Engineer: The target is a pentatricopeptide repeat-containing protein from Moraceae.

Target sequence: MMKSLVRRLQTLSSSSSSSSRRRSLTADEVAQINLLLPRLCLSSDRRHLATATKLATAALLTNPPPNSLSLSPLLLSLASLPSSDTSLPMSLLTRLRHSHSPHLLPSATALAASYFRAAHPKLAFKLFNWVVRPGSNVVVDRRLCAVLVGGFCRNGMVLESLKVLRAFVSSNDGAPRGGGELGRLVCRGLLREARVWEAAELSQALDGRDEVSQVLDRIIENWTE

Starting minibinder: SKERRRRIAERLERLMEKLLELMKQLEEAAKKYEKAKREGSSPSLIQYLMNKIMEILEKKSQVRKQIYAALDEAEELAEEEAAQ

Predicted structure:
Amino acid sequence: MMKSLVRRLQTLSSSSSSSSRRRSLTADEVAQINLLLPRLCLSSDRRHLATATKLATAALLTNPPPNSLSLSPLLLSLASLPSSDTSLPMSLLTRLRHSHSPHLLPSATALAASYFRAAHPKLAFKLFNWVVRPGSNVVVDRRLCAVLVGGFCRNGMVLESLKVLRAFVSSNDGAPRGGGELGRLVCRGLLREARVWEAAELSQALDGRDEVSQVLDRIIENWTE
Amino acid sequence: SKERRRRIAERLERLMEKLLELMKQLEEAAKKYEKAKREGSSPSLIQYLMNKIMEILEKKSQVRKQIYAALDEAEELAEEEAAQ
């Protein structure tokens, strides 16, 4: 039964091999995938995780892609692999980037959240650097920024949170509206580093928005551990 | 109207005075916090002083937002008067 379902879904995704349109998934097919993916993840077998990754990638690349695919069990399982083993989640993201998929940033955001839950905050920073690397036409949105800043601040990685916020400001015309929870988290992090006046400067800049990039650049440039 | 302009100006003055008072409070709290960190004071005192500084920064942010709102109102009034 499971092999038959897997074969059907692989056949469905491969039917769009040339410039022909891929068939969208039915609600029943999405429901079956949402049952199958967690089961593949339960085994802790890397080969099952590789199969789950290929199926999730194929489903996300259908036209139109499904909106209700549940990737959380898969992404957490992939994030829980040893920190040297990142090829499966990065192959998923690379496929989504090359296809210009609208699921790229949501998937990267969920993977970042999963890295923090799996206690791999350094992998979340590597993922951030992959998203913003030179030549990328993908930018940090508010949701990815919130997950990264929140996670880095909880892990005492204040410099990393400043770098994420700086990239977000560059991508969003230098005006992170509100600055509420994100600003509060970063300012508290700066206080933990005894950087009271940097926290005050950042708080002021976030309210006015005109100087945020200059304030962040100065704090990052002058960062001493 | 001249009365609306006067009310906006009075509100701005009060908000600027509040912001200056919060700046003084921040200077005092920062001084206490830096002293406590330098002397290796208890973790509970350090946490209390950090929380106090965060409260002051939040109050300053609320006051700045009210100042921006009053400035927006003044700009609207100036545009209305220019249109007459």

Analyst: Every structure and binding effect here is a computed estimate, plausible perhaps, but unmeasured.

Engineer: How would you classify M50D, in the binder's second helix?

Analyst: As strongly affinity-reducing, by prediction. Met50 rests against the target's Leu191 and Arg192, whereas the aspartate variant has no reliable placement. A negative charge might seem to suit a nearby arginine, but losing the nonpolar cover for Leu191 probably matters more.

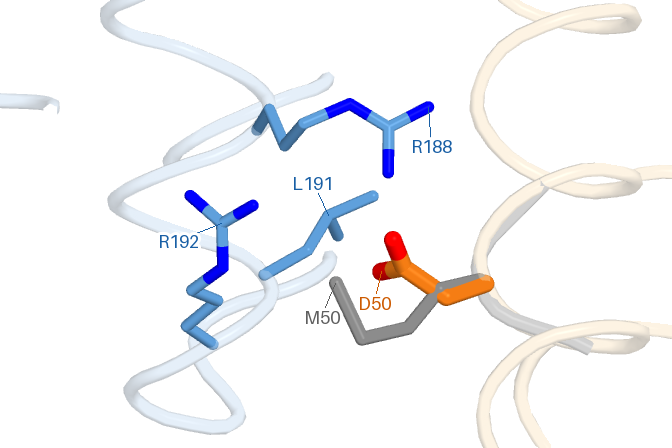
M50D laid onto the baseline pose near the target's Arg188, Leu191 and Arg192, with the old side chain gray, the new one orange and target residues blue. In every panel, a dashed line is a polar contact in that particular model; the text goes by what most predictions agree on, which may be fewer bonds.

Engineer: Is R64F, further along that helix, worth pursuing?

Analyst: No, it is predicted to bind far worse. Arg64 hydrogen-bonds to the target's Ser203, leans on Gln204 and forms a salt bridge with Asp207. Phenylalanine offers neither charge nor a hydrogen-bond donor, which likely explains why the variant's pose is uncertain.

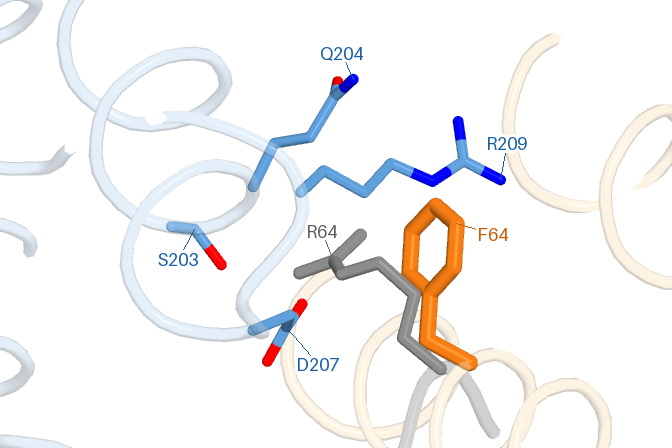
R64F beside the target's Ser203, Gln204, Asp207 and Arg209.

Engineer: Should I prioritize Y68T, one turn later?

Analyst: No, expected binding falls. Tyr68 lies against the target's Asp207 and Gly208, where a helix gives way to a loop. With threonine, no dependable pose emerges. Its short side chain probably cannot cover the same surface.

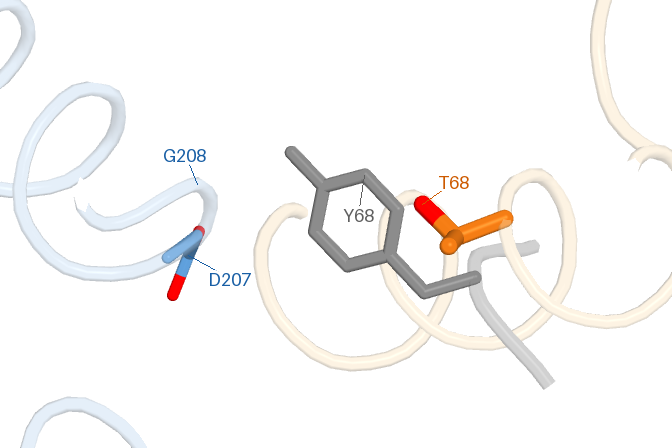
Y68T with the target's Asp207 and Gly208.

Engineer: How does Y68L classify?

Analyst: It is predicted to reduce affinity sharply. Again, tyrosine's contacts with the target's Asp207 and Gly208 give way to an uncertain placement. Nonpolar bulk alone seems insufficient, so the flat ring or its hydroxyl may matter.

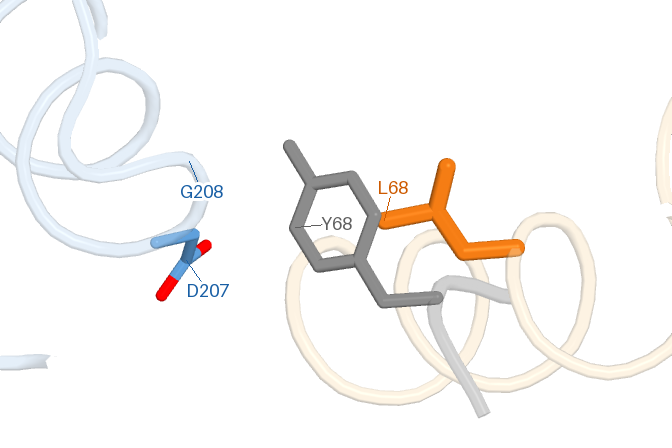
Y68L with the target's Asp207 and Gly208.

Engineer: Is there a case for E58S, midway along the second helix?

Analyst: No, modelled binding is weaker. Glu58 only grazes the target's Arg184, yet the serine variant cannot be placed with confidence. So faint a contact explains little, though glutamate may contribute longer-range attraction or help the helix hold its shape.

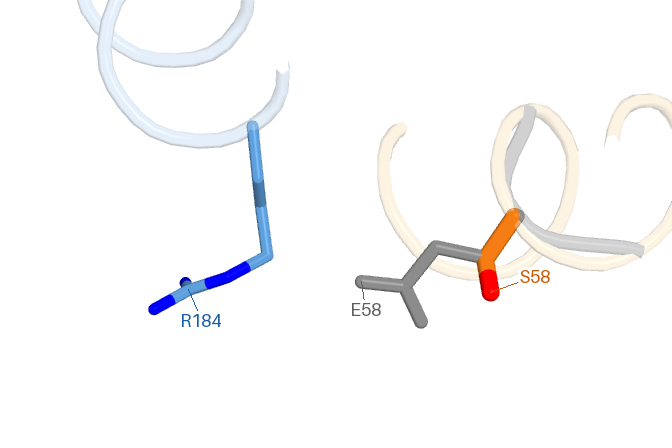
E58S near the target's Arg184.

Engineer: Should E34Q, in the first helix, be a priority?

Analyst: Yes, predicted binding rises. Glu34 just brushes the target's Trp197, while Gln34 lightly touches Ala194 and Val196 as well. A neutral amide of similar size may sit more comfortably than a charge beside this largely nonpolar patch. E34Q joins the baseline.

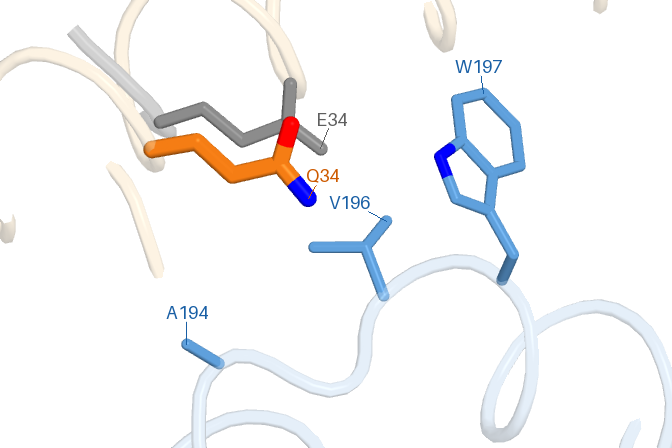
E34Q beside the target's Ala194, Val196 and Trp197.

Engineer: On that baseline, what class does R64H fall into?

Analyst: Affinity-reducing, with a large predicted loss. Arginine's links to the target's Ser203, Gln204 and Asp207 are replaced by an unsettled pose. Histidine can hydrogen-bond, but it is shorter and mostly uncharged at neutral pH, so it is probably a poor partner for Asp207.

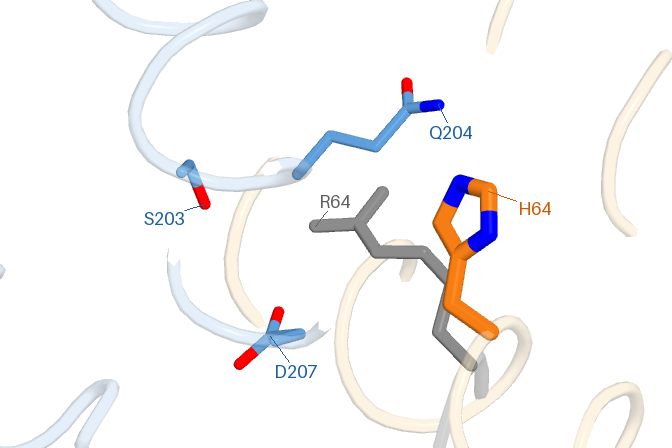
R64H with the target's Ser203, Gln204 and Asp207.

Engineer: Is R64T worth taking further?

Analyst: No, it is expected to bind much more weakly. Thr64 makes no consistent contact with the target, giving up arginine's salt bridge, hydrogen bond and packing. Aromatic and small polar replacements alike suggest that this position needs both reach and positive charge.

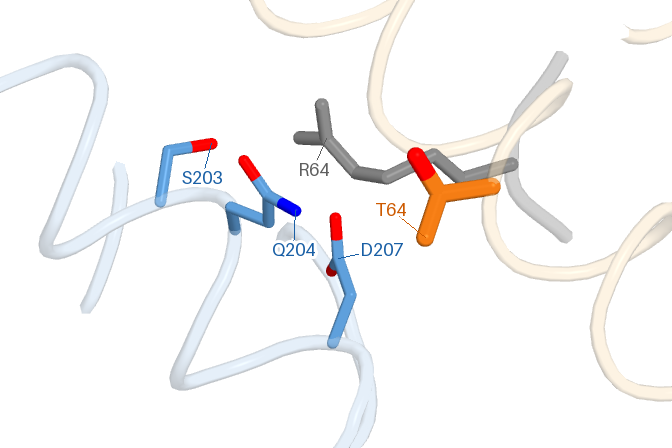
R64T with the target's Ser203, Gln204 and Asp207.

Engineer: Should I favor L57H when choosing binders to make?

Analyst: No, computed binding drops steeply. Leu57, in the second helix, sits against the target's Ala199 and Ala200, and the histidine variant has no trustworthy pose. Alanine's methyl groups give a polar ring nothing to hydrogen-bond with, so burying one here is probably costly.

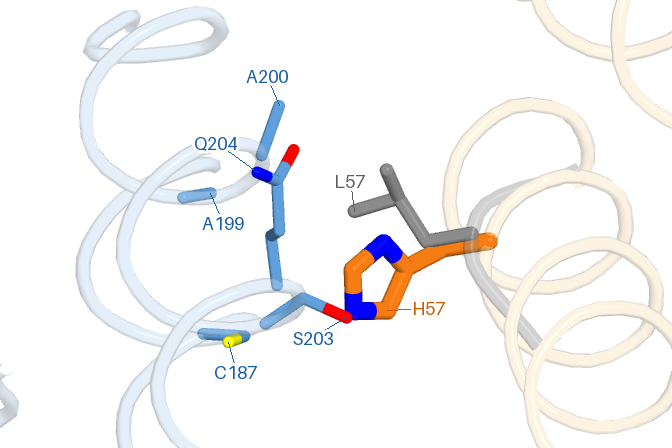
L57H laid onto the baseline pose near the target's Cys187, Ala199, Ala200, Ser203 and Gln204.

Engineer: How would you class Y68G?

Analyst: As affinity-reducing in the prediction. Tyr68 touches the target's Asp207 in this baseline, while Gly68 has no lasting contact. The salt bridge from the binder's Asp72 to the target's Arg209 also disappears. All three replacements point to a role for tyrosine's ring, though the contacts do not explain why leucine costs the most.

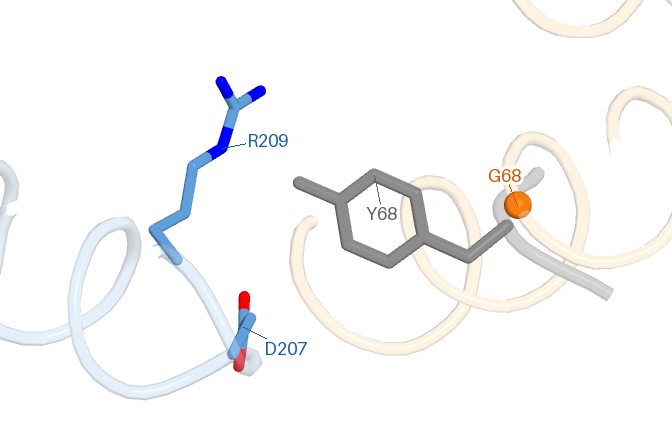
Y68G near the target's Asp207 and Arg209.

Engineer: Does L26Y, in the first helix, merit pursuit?

Analyst: No, its predicted binding is far weaker. Leu26 nestles against the target's Trp197, but with tyrosine the binder's position becomes doubtful. Aromatic rings can pair well, yet this one may be too bulky or too polar at its tip for leucine's space.

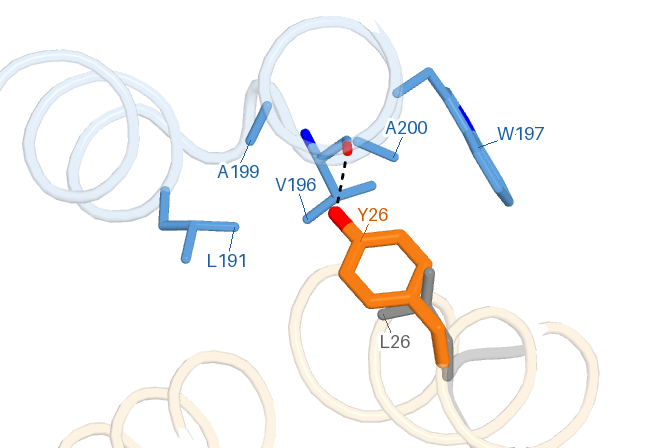
L26Y among the target's Leu191, Val196, Trp197, Ala199 and Ala200.

Engineer: Should I prioritize K37Y, later in the same helix?

Analyst: Yes, modelled binding improves. Lys37 hydrogen-bonds to the backbone of the target's Arg192, whereas Tyr37 lies across Glu193 and Ala194. The binder's Tyr33 also gains contact with Ala194, and its Gln34 now hydrogen-bonds to that residue's backbone and presses against Val196. The ring seems to help this stretch settle against the turn between two target helices. K37Y is carried forward with E34Q.

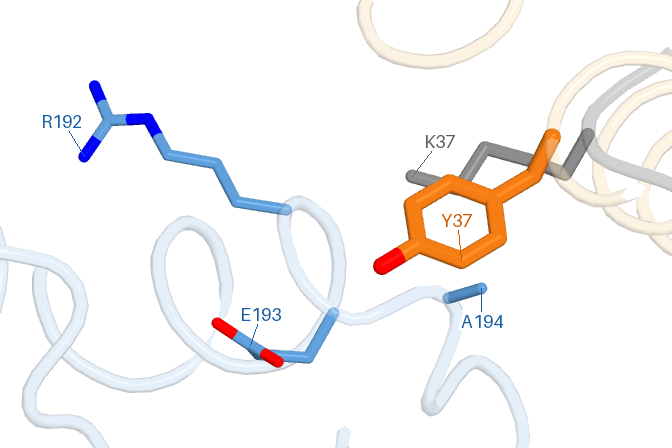
K37Y beside the target's Arg192, Glu193 and Ala194.

Engineer: How do you classify I53V, in the second helix?

Analyst: As affinity-enhancing, by prediction. Ile53 touches the target's Leu191 and Val196, and the smaller Val53 keeps only Val196. Nearby, the binder's Leu57 trades Ala199 for Leu191, Tyr33 loses its packing against Leu191, and Met23 reaches Trp197. The binder's Lys65 also approaches the target's Arg184, a pairing of like charges. Trimming one carbon may let the helices seat better, but these mixed changes give no clear cause. I53V enters the baseline.

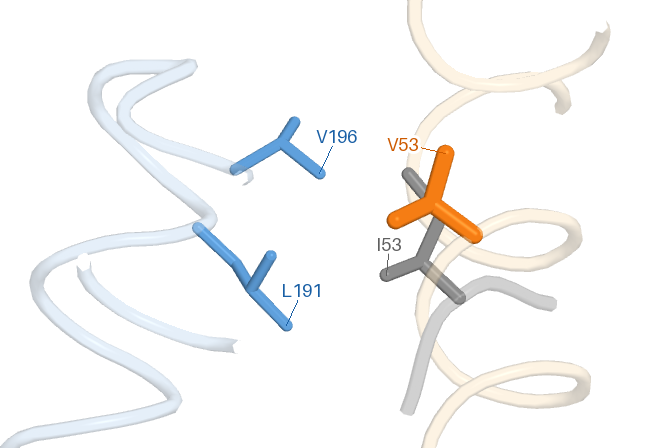
I53V with the target's Leu191 and Val196.

Engineer: Is E27Q, in the first helix, worth pursuing?

Analyst: Not for binding, which is predicted to stay about the same. Glutamate and glutamine both rest against the target's Trp197, although the binder's Met23 loses touch with that ring. The contact probably depends on the side chain's carbon stem more than its charge. The baseline keeps Glu27.

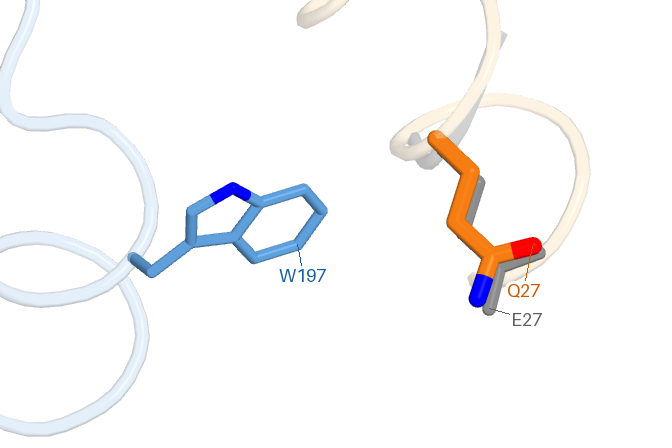
E27Q next to the target's Trp197.

Engineer: Should S61D, in the second helix, get priority?

Analyst: No, expected binding falls a long way. Ser61 hydrogen-bonds to the target's Asp207, and the aspartate variant finds no convincing pose. The replacement removes a donor and would set two negative charges side by side, so repulsion is a likely cause.

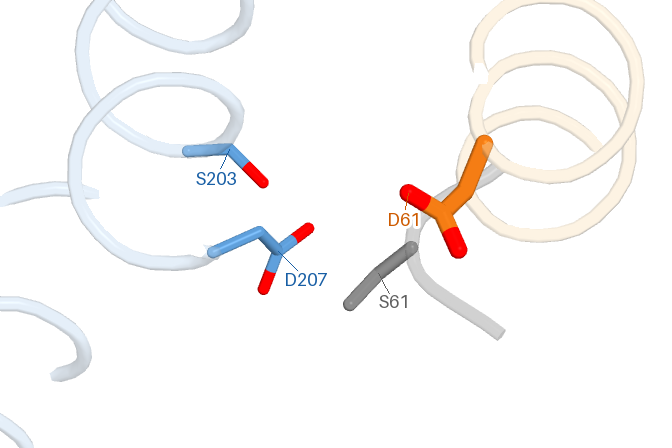
S61D near the target's Ser203 and Asp207.

Engineer: What is your classification of L26Q?

Analyst: Strongly affinity-reducing, as computed. Gln26 still meets the target's Trp197, as leucine does, while the binder's Met23 loses it. That loss also occurs with E27Q, so it hardly explains the drop. Taken with L26Y, this step suggests that the position needs a compact, wholly nonpolar side chain, and that merely touching the ring is not enough.

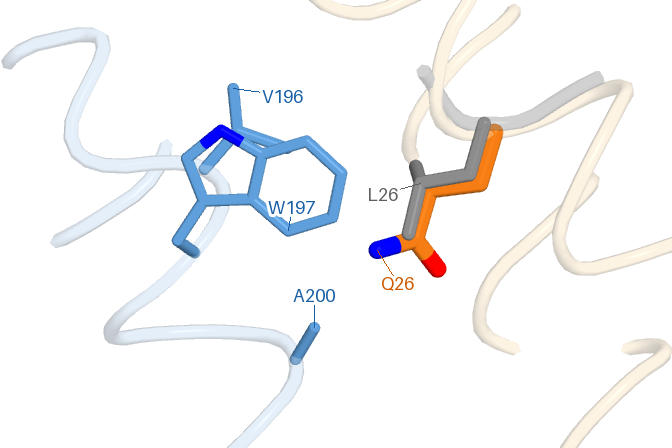
L26Q with the target's Val196, Trp197 and Ala200.

Engineer: Is E27R worth following up?

Analyst: Not for affinity, where little change is predicted. Arg27 keeps glutamate's contact with the target's Trp197. The binder's Tyr33 regains packing against Leu191, while its Met23 slips off Trp197. Negative, neutral and positive side chains perform similarly, so charge appears unimportant here. Glu27 stays.

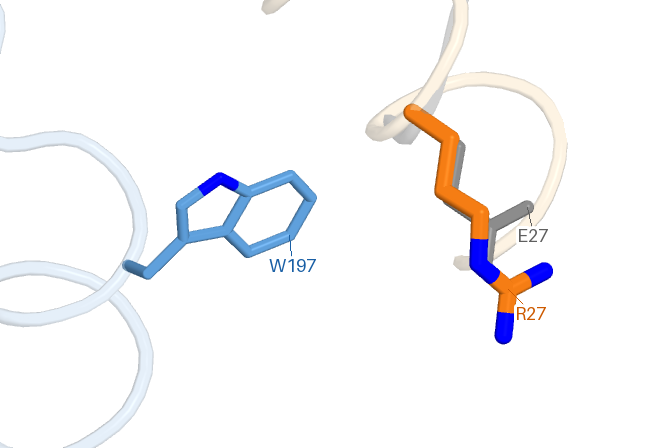
E27R next to the target's Trp197.

Engineer: Should I put M50F ahead of the baseline?

Analyst: There is no particular reason to, as modelled binding is about level. Phe50 covers the target's Leu191 and Arg192, just as methionine does. The binder's Arg64 adds packing against Asp207, and its Met23 loses Trp197. Set beside M50D, this suggests that a sizeable nonpolar group matters more than its exact shape. Met50 remains.

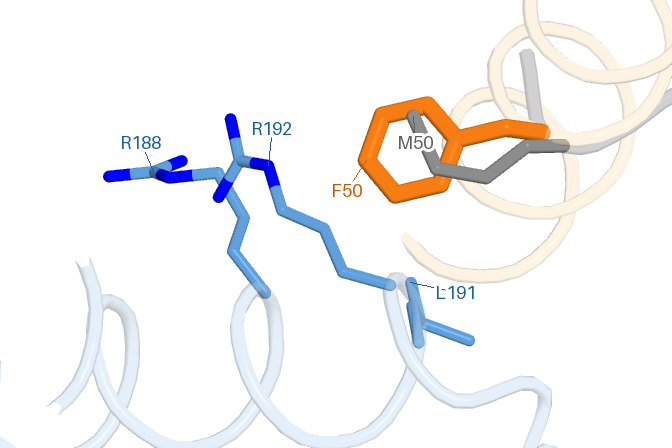
M50F with the target's Arg188, Leu191 and Arg192.

Engineer: Which design comes out best overall?

Analyst: The one carrying E34Q, K37Y and I53V. It is predicted to bind far better than the starting design, with a confidently modelled interface.

Final sequence: SKERRRRIAERLERLMEKLLELMKQLEEAAKKYQKAYREGSSPSLIQYLMNKVMEILEKKSQVRKQIYAALDEAEELAEEEAAQ

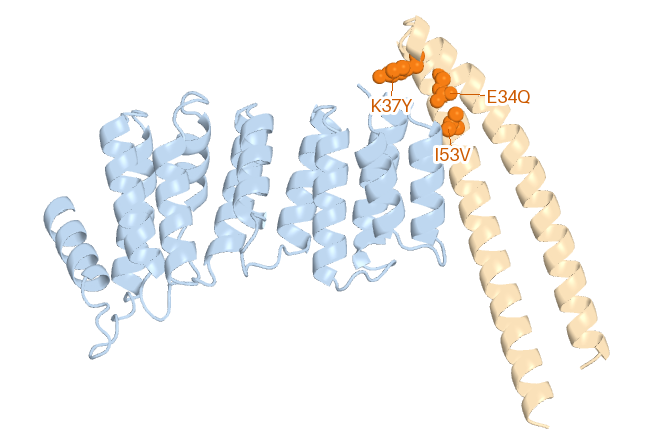
The whole final complex, with the target pale blue, the binder pale orange and the side chains that differ from the start as orange spheres.

Engineer: What does this target want from a binder?

Analyst: The predictions favor nonpolar cover over the target's Leu191, Val196, Trp197 and Ala200. On the binder, that means leucine at 26 and 57, methionine or phenylalanine at 50, and valine rather than isoleucine at 53. The binder's Ala30, Tyr33 and Met54 also contact this surface, though no step tests them. Around the target's Ala194, the binder does better with glutamine at 34 and tyrosine at 37, while position 27 accepts long side chains of either charge or none.

At the polar end, the predictions favor the binder's Ser61 and Arg64 as partners for the target's Asp207, with Tyr68 against the adjoining loop and Asp72 paired with the target's Arg209. They also favor keeping the binder's Glu58, despite its faint contact. The changes to avoid are negative charge at binder positions 50 and 61, polar groups at 26 and 57, and giving up either the arginine at 64 or the tyrosine at 68.